# Designing a minibinder against a TusA family sulfurtransferase

The target is a sulfurtransferase TusA family protein from Natrialbaceae.

Target sequence: MTDARNPDVTIDSRDASCPGPLIDLIGKVKGLDAGTVVELQPTERNSTTDVPEWLEEAGYDLVDIEERNEYWSIYLEVN

Starting binder sequence: SRERRRRRRRILRILRRLIRDFRDFVRRHDGDEARDMLDAVVDDLRDFKRRARDDPELRRAIDDAIDEMRSIVYQ

The two are predicted to dock like this:
């Protein structure tokens, strides 16, 4: 298992100008190699349920979710 | 079944949020970027449809979501 504290790619979805965590995720994981570990950083608690559900349905692997001060780190692996 | 209905409700909520965020993306990006994002989202939604073979209502809702996002790009 890849160390979740050391992701290969970080998607910062915290800025108000961002299109939202799912759109950021979909756009940025396109073309990434299998085995790539991605950290997604949303600010809304709803993302901690919506993103894992999306990952399951789209066939990505959820690695971990960590609560930070004002955002979450959702770790996933491209397969 | 109740489990299938619950899954359908969860996915419908996610689709609604996805369409909202997609519309915002299209408003802020050029046409090439919008088409590329549309293609990426549709690819994932086709996987959702494959996993929803036993739920015609969900499959129809996914098709409707795809059509809506296409209209956002091409209207």
């Amino acid at each position: 298992m890849t160390d979740a504290r050391n992701p290969d790619v970080t998607i910062d979805s915290r800025d108000a100008s961002c299109p939202g965590p799912l759109i950021d995720l979909i756009g940025k994981v396109k073309g990434l190699d299998a085995g790539t570990v991605v950290e997604l950083q949303p600010t809304e608690r709803n993302s901690t349920t919506d993103v894992p559900e999306w990952l399951e349905e789209a066939g990505y692997d959820l690695v971990d979710i960590e609560e930070r001060n004002e955002y979450w780190s959702i770790y996933l692996e491209v397969n | 079944s109740r489990e299938r209905r619950r899954r359908r409700r969860r996915i419908l909520r996610i689709l609604r949020r996805l369409i909202r965020d997609f519309r915002d993306f299209v408003r802020r990006h050029d046409g090439d970027e919008a088409r590329d994002m549309l293609d990426a989202v549709v690819d994932d939604l086709r996987d959702f449809k494959r996993r929803a073979r036993d739920d015609p209502e969900l499959r129809r809702a996914i098709d409707d979501a795809i059509d809506e996002m296409r209209s956002i790009v091409y209207q």

Every structure and binding outcome described here comes from computational prediction, not from measurement.

## 1. R51Y

What does R51Y, in the binder's second helix, do to the starting design? Predicted affinity is much lower. The arginine rests against the target's E57, which tyrosine only grazes, and binder D44 also loses its hydrogen bond to target W54. A positive side chain probably suits this acidic patch better. The starting design remains the incumbent, the best so far and the basis for the next variant.

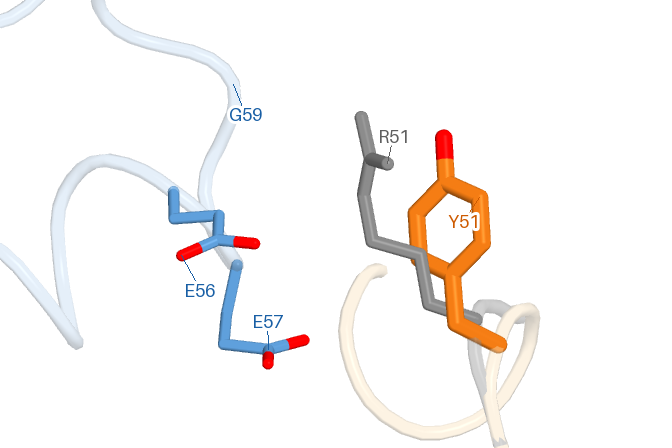
R51Y near target E56, E57 and G59, with the old side chain gray, the new one orange and target residues blue. Throughout, dashed lines are the polar contacts of just the one model drawn; the text goes by what most predictions agree on, which may be fewer bonds.

## 2. L45V

How does the binder respond to L45V, also in helix 2? Predicted affinity is essentially unchanged, so the incumbent stays. Valine pulls back from target W54, and binder D44's hydrogen bond to that ring goes too. Binder R17 gains contacts with target P21 and S47, which may compensate.

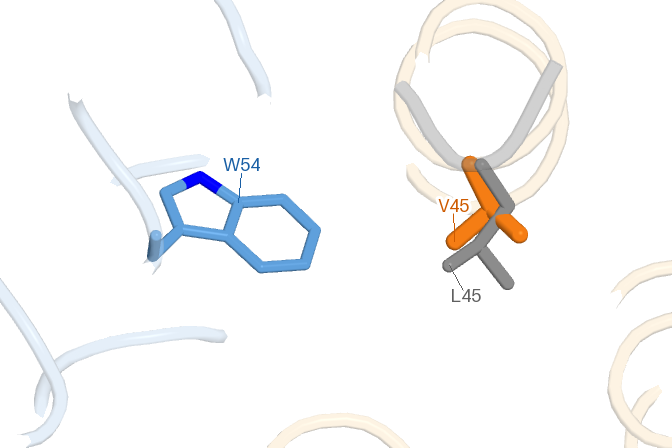
L45V beside target W54.

## 3. D44N

What comes of removing a charge from helix 2 with D44N? The variant is level with the incumbent in predicted affinity and is not kept. Asparagine lies against target W54 and hydrogen-bonds to it just as aspartate does, which suggests that the negative charge is dispensable.

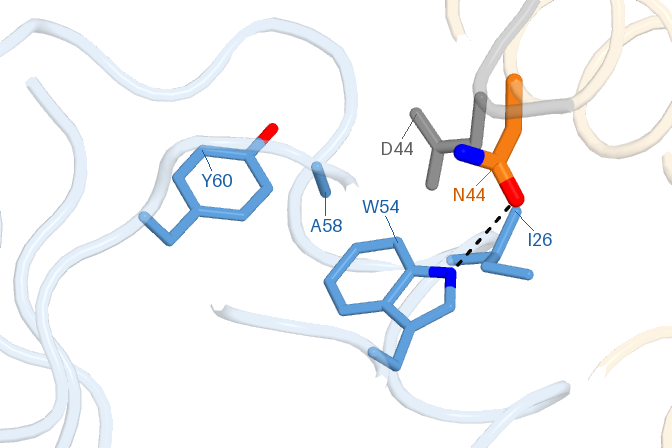
D44N among target I26, W54, A58 and Y60.

## 4. D47R

And if D47R reverses a charge on the same helix? Predicted affinity is higher, and this variant becomes the incumbent. The aspartate hardly reaches target E57 and A58, whereas arginine lies against A58 and hydrogen-bonds to its backbone. Binder R51 also gains a salt bridge to target E56. Longer reach and a positive charge beside an acidic surface probably both help.

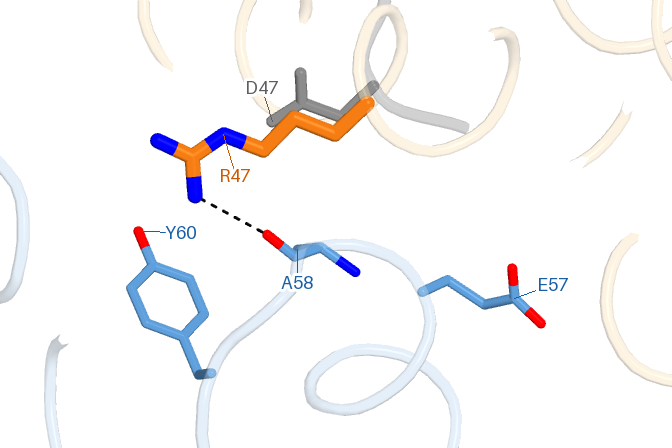
D47R with target E57, A58 and Y60.

## 5. M37K

How does M37K, earlier in helix 2, compare with the new incumbent? It has lower predicted affinity and is dropped. Lysine keeps methionine's contacts with target I23 and G27 and even adds a hydrogen bond to the I23 backbone. That bond may not repay the cost of bringing a charge onto a nonpolar surface. Binder R51 also loses its salt bridge to target E56.

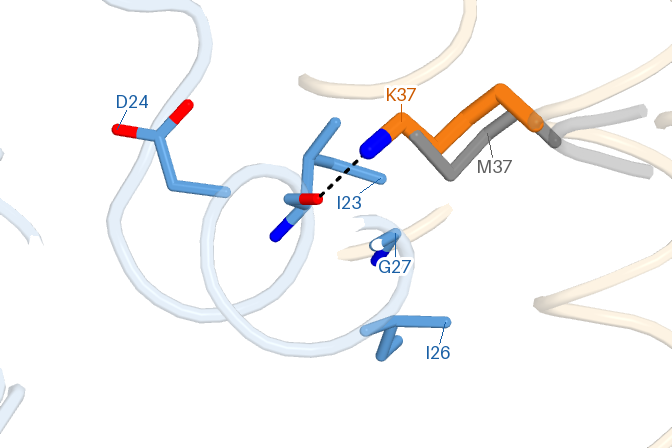
M37K near target I23, D24, I26 and G27.

## 6. V41L/E57I

What happens with V41L/E57I, in the binder's second and third helices? Predicted affinity falls, and the incumbent stands. Leucine adds target I23 to valine's contact with I26, while the binder's own residue 57 has no stable contact with the target in either form. Binder R51's bridge to target E56 disappears. Crowding at 41 or an effect on the binder's fold is possible, but the two substitutions cannot be separated.

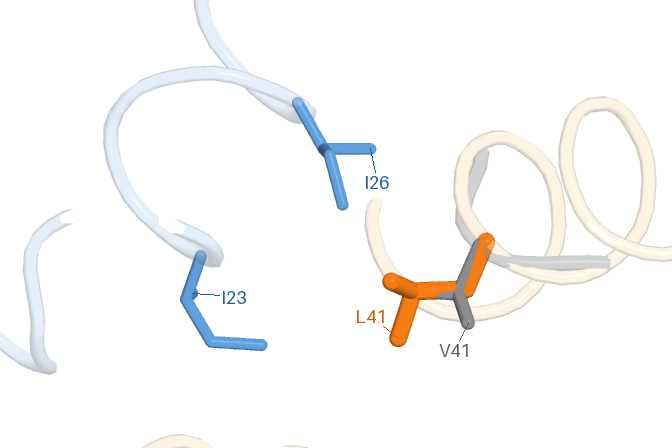
V41L beside target I23 and I26.

## 7. D21G/M37K

Where does D21G/M37K, spanning helices 1 and 2, leave the binder? Its predicted affinity is far lower, so it is discarded. Position 21 only brushes the target before and after, and K37 again bonds to the backbone of target I23. Binder F22, F25 and R28 lose their respective contacts with target I23, P19 and S17. The drop exceeds that of M37K alone, perhaps because glycine loosens the first helix.

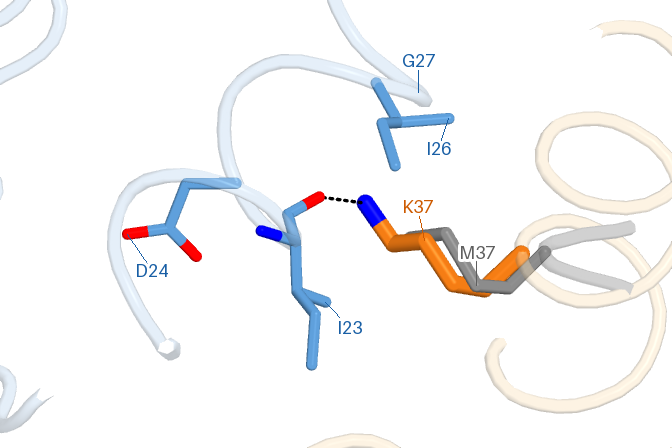
M37K in the double variant, with target I23, D24, I26 and G27.

## 8. D43Q

What is the effect of D43Q in helix 2? Predicted affinity holds steady, and the incumbent is retained. The aspartate forms a salt bridge with target K30, while glutamine finds no lasting partner. The bridge apparently adds little, as is common for charge pairs exposed to water.

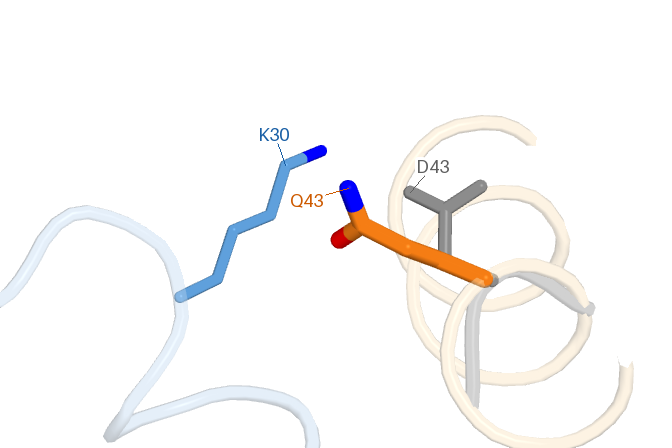
D43Q near target K30.

## 9. I11V/R51V

How does the binder fare with a valine in each of its first two helices, I11V/R51V? Predicted affinity is much lower, and neither is kept. V11 still touches target E57 as isoleucine does, but V51 gives up arginine's salt bridges to target E56 and E57. The earlier R51Y result makes position 51 the likelier cause, although I11V may contribute.

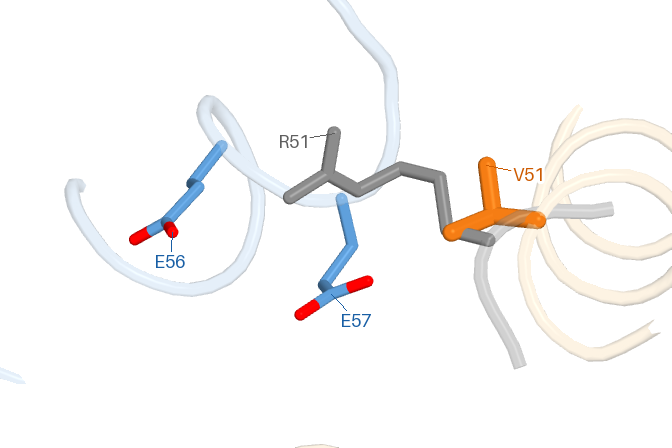
R51V with target E56 and E57.

## 10. L45M

What does L45M do in helix 2? The incumbent stays, because the variant's predicted affinity is lower. Methionine scarcely meets target W54, where leucine sits against the ring. Valine loosened that contact without a penalty, however, so the contacts alone do not explain the result.

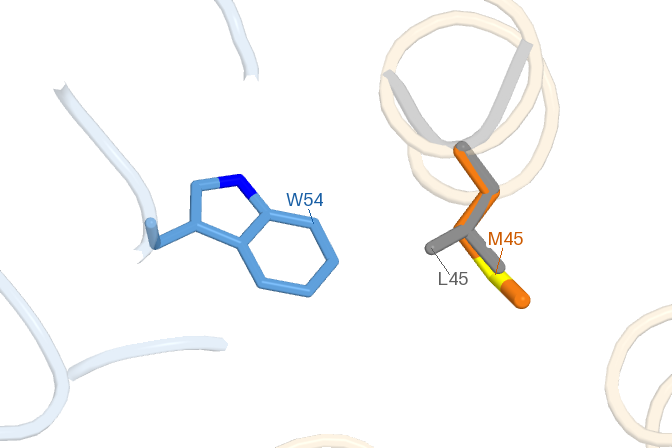
L45M beside target W54.

## 11. I14V

What follows from trimming a side chain in helix 1 with I14V? There is no appreciable change in predicted affinity, and the variant is not adopted. Valine meets target D50, E53 and W54 just as isoleucine does, so the extra methyl group seems unnecessary.

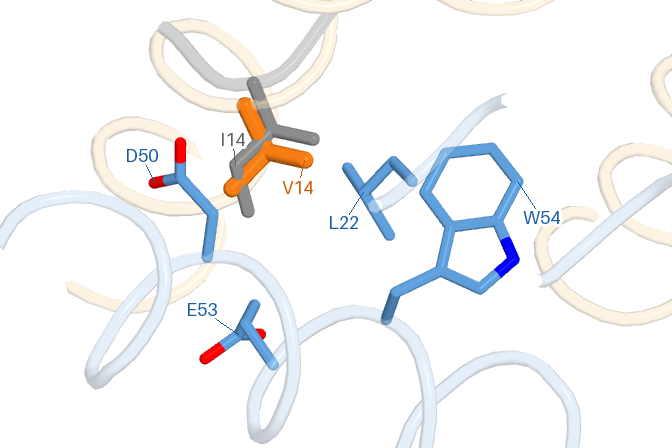
I14V among target L22, D50, E53 and W54.

## 12. I14V/L18I

And if the next helical turn changes too, in I14V/L18I? Predicted affinity is higher, and both substitutions enter the incumbent. V14 keeps the same partners, while I18 adds target L22 to leucine's contacts with I23 and W54. Binder R17 also settles against target P21 and L22. Since I14V alone is neutral, the gain points to L18I, possibly in cooperation with V14. Isoleucine's branched shape may fit this hydrophobic patch more closely.

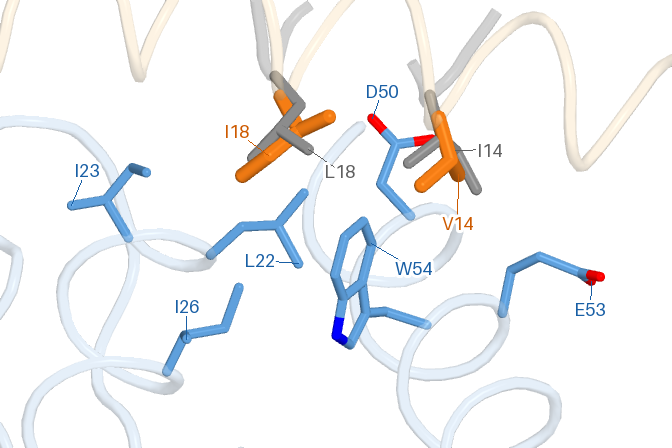
I14V/L18I with target L22, I23, I26, D50, E53 and W54.

## 13. I11K

What does I11K bring to helix 1? The variant has lower predicted affinity and is set aside. Isoleucine lies against target E53 and E57. Lysine forms a salt bridge to E57 but leaves E53, and binder R7 loses its own bridge to E57. The new charge may simply displace an existing partner while sacrificing useful packing.

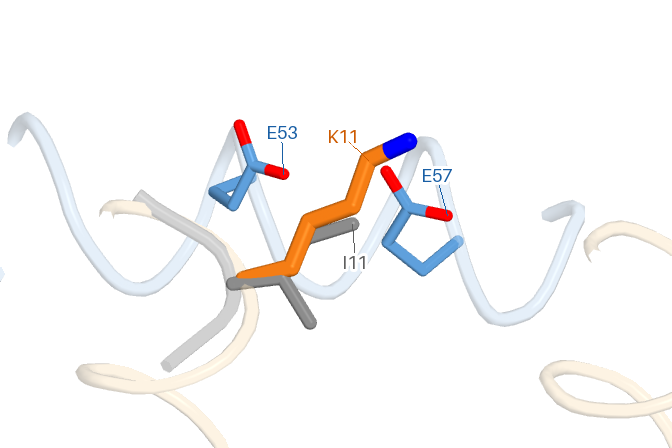
I11K near target E53 and E57.

## 14. L45W

How does helix 2 take the bulkier L45W? Predicted affinity drops, leaving the incumbent in place. Unlike leucine, tryptophan makes no consistent contact with the target, and binder I18 and V41 also come away from target W54. With valine tolerated and methionine disfavored, the position seems to prefer a compact side chain.

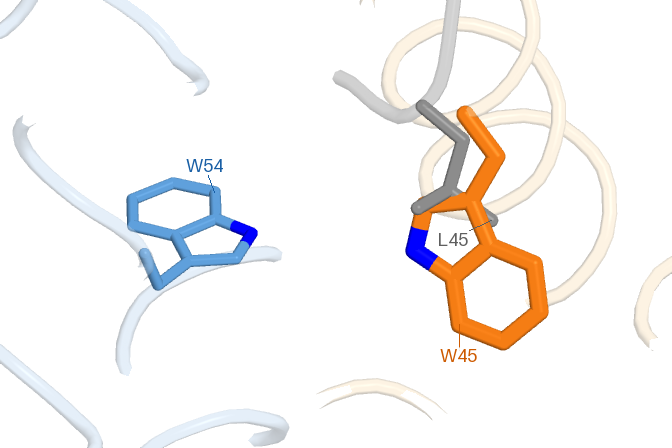
L45W beside target W54.

## 15. R10H/R17P

What results from replacing two arginines in helix 1 with R10H/R17P? Predicted affinity is far lower, and the pair is rejected. H10 still touches target E53, with a hydrogen bond replacing the salt bridge. P17 loses everything arginine supplies: salt bridges to target E44 and D50, a hydrogen bond to S47, and packing against P21, L22 and D50. Proline also tends to disrupt helices, so R17P is the likelier cause, though it is not tested alone.

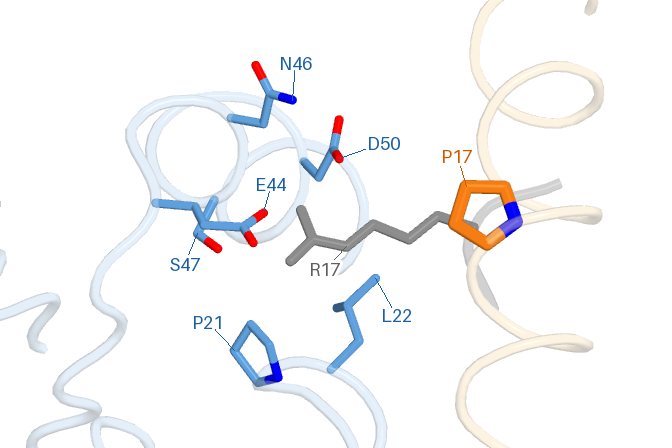
R17P with target P21, L22, E44, N46, S47 and D50.

## 16. V41R/R51S

What about V41R/R51S, both in helix 2? The incumbent remains, as predicted affinity is much lower. The variant cannot be placed reliably on the target, so its contacts are unknown. In the incumbent, V41 nestles against target I26 and W54, and R51 pairs with target E56 and E57. Adding a charge at the nonpolar site or removing one at the acidic site could each do harm.

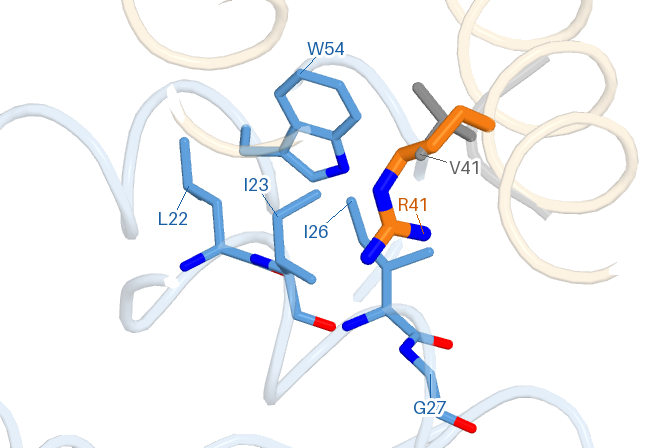
V41R, laid onto the incumbent's pose, with target L22, I23, I26, G27 and W54.

## 17. F48I

How does exchanging a ring for a branched side chain with F48I turn out? It lowers predicted affinity and is not carried forward. Isoleucine touches the same target residues, W54, E57 and A58, but may cover them less fully than phenylalanine. Across the interface, binder V14 and R17 also lose some packing.

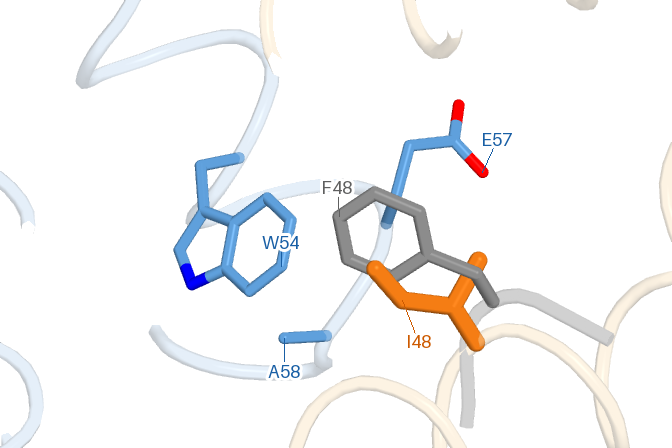
F48I against target W54, E57 and A58.

## 18. A40I/D44M

What happens when A40I/D44M makes helix 2 more hydrophobic? Predicted affinity is much lower, and the incumbent is unchanged. I40 reaches target K30, which alanine only skims. M44 touches target I26 and W54 but gives up the hydrogen bond to W54 and the contact with A58. Binder I18 shifts from target I23 and W54 to I26. The added bulk may distort the fit, though neither substitution can be singled out.

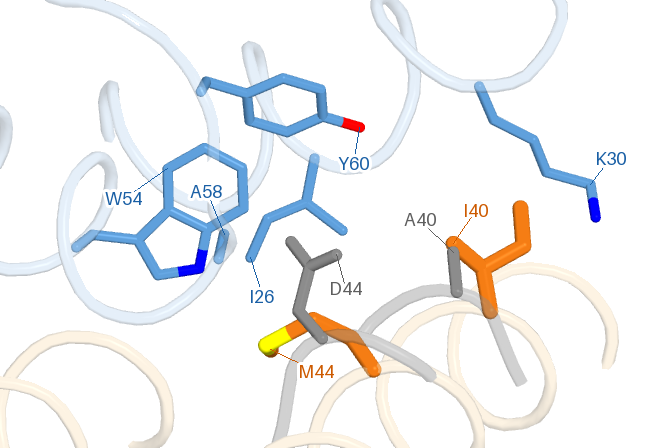
A40I/D44M with target I26, K30, W54, A58 and Y60.

## 19. F22R/V41F

How does F22R/V41F, across helices 1 and 2, compare? Predicted affinity falls far below the incumbent's, so the variant is dropped. Its position on the target is too uncertain to reveal new contacts. In the incumbent, F22 covers target I23, and V41 meets target I26 and W54. A charge at 22 or a large ring at 41 could each upset this hydrophobic region.

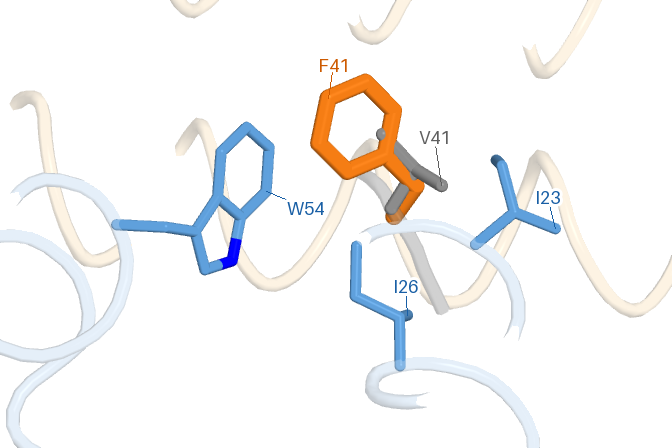
V41F, laid onto the incumbent's pose, with target I23, I26 and W54.

## What the predictions favor

The best design is I14V/L18I/D47R, with much higher predicted affinity than the start and a confidently modelled interface.

Final binder sequence: SRERRRRRRRILRVLRRIIRDFRDFVRRHDGDEARDMLDAVVDDLRRFKRRARDDPELRRAIDDAIDEMRSIVYQ

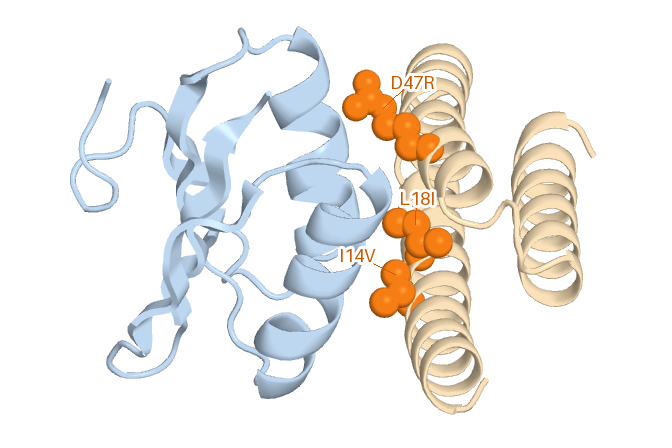
The final complex, with the target pale blue, the binder pale orange and the side chains that differ from the start as orange spheres.

The predictions favor closely fitting nonpolar side chains over the target's L22, I23, I26 and W54. On the binder, that means isoleucine at 18, valine or isoleucine at 14, methionine at 37, phenylalanine at 48 and a compact residue at 45. Binder F22, F25 and V41 complete this surface. Every larger replacement at 41 fares worse, though always alongside another substitution. At binder position 44, aspartate or asparagine can hydrogen-bond to target W54.

Around this center, the target's acidic residues appear to suit arginine. Binder R17 pairs with target E44 and D50, R10 with E53, and R51 with E56 and E57, while R47 reaches the backbone of target A58. The salt bridge to target K30 seems optional.

The predictions argue against replacing R51, putting lysine at binder positions 11 or 37, enlarging residue 45 and, less certainly, placing glycine or proline within helix 1. A new hydrogen bond or salt bridge is not enough to improve a design if it comes at the expense of the surrounding fit.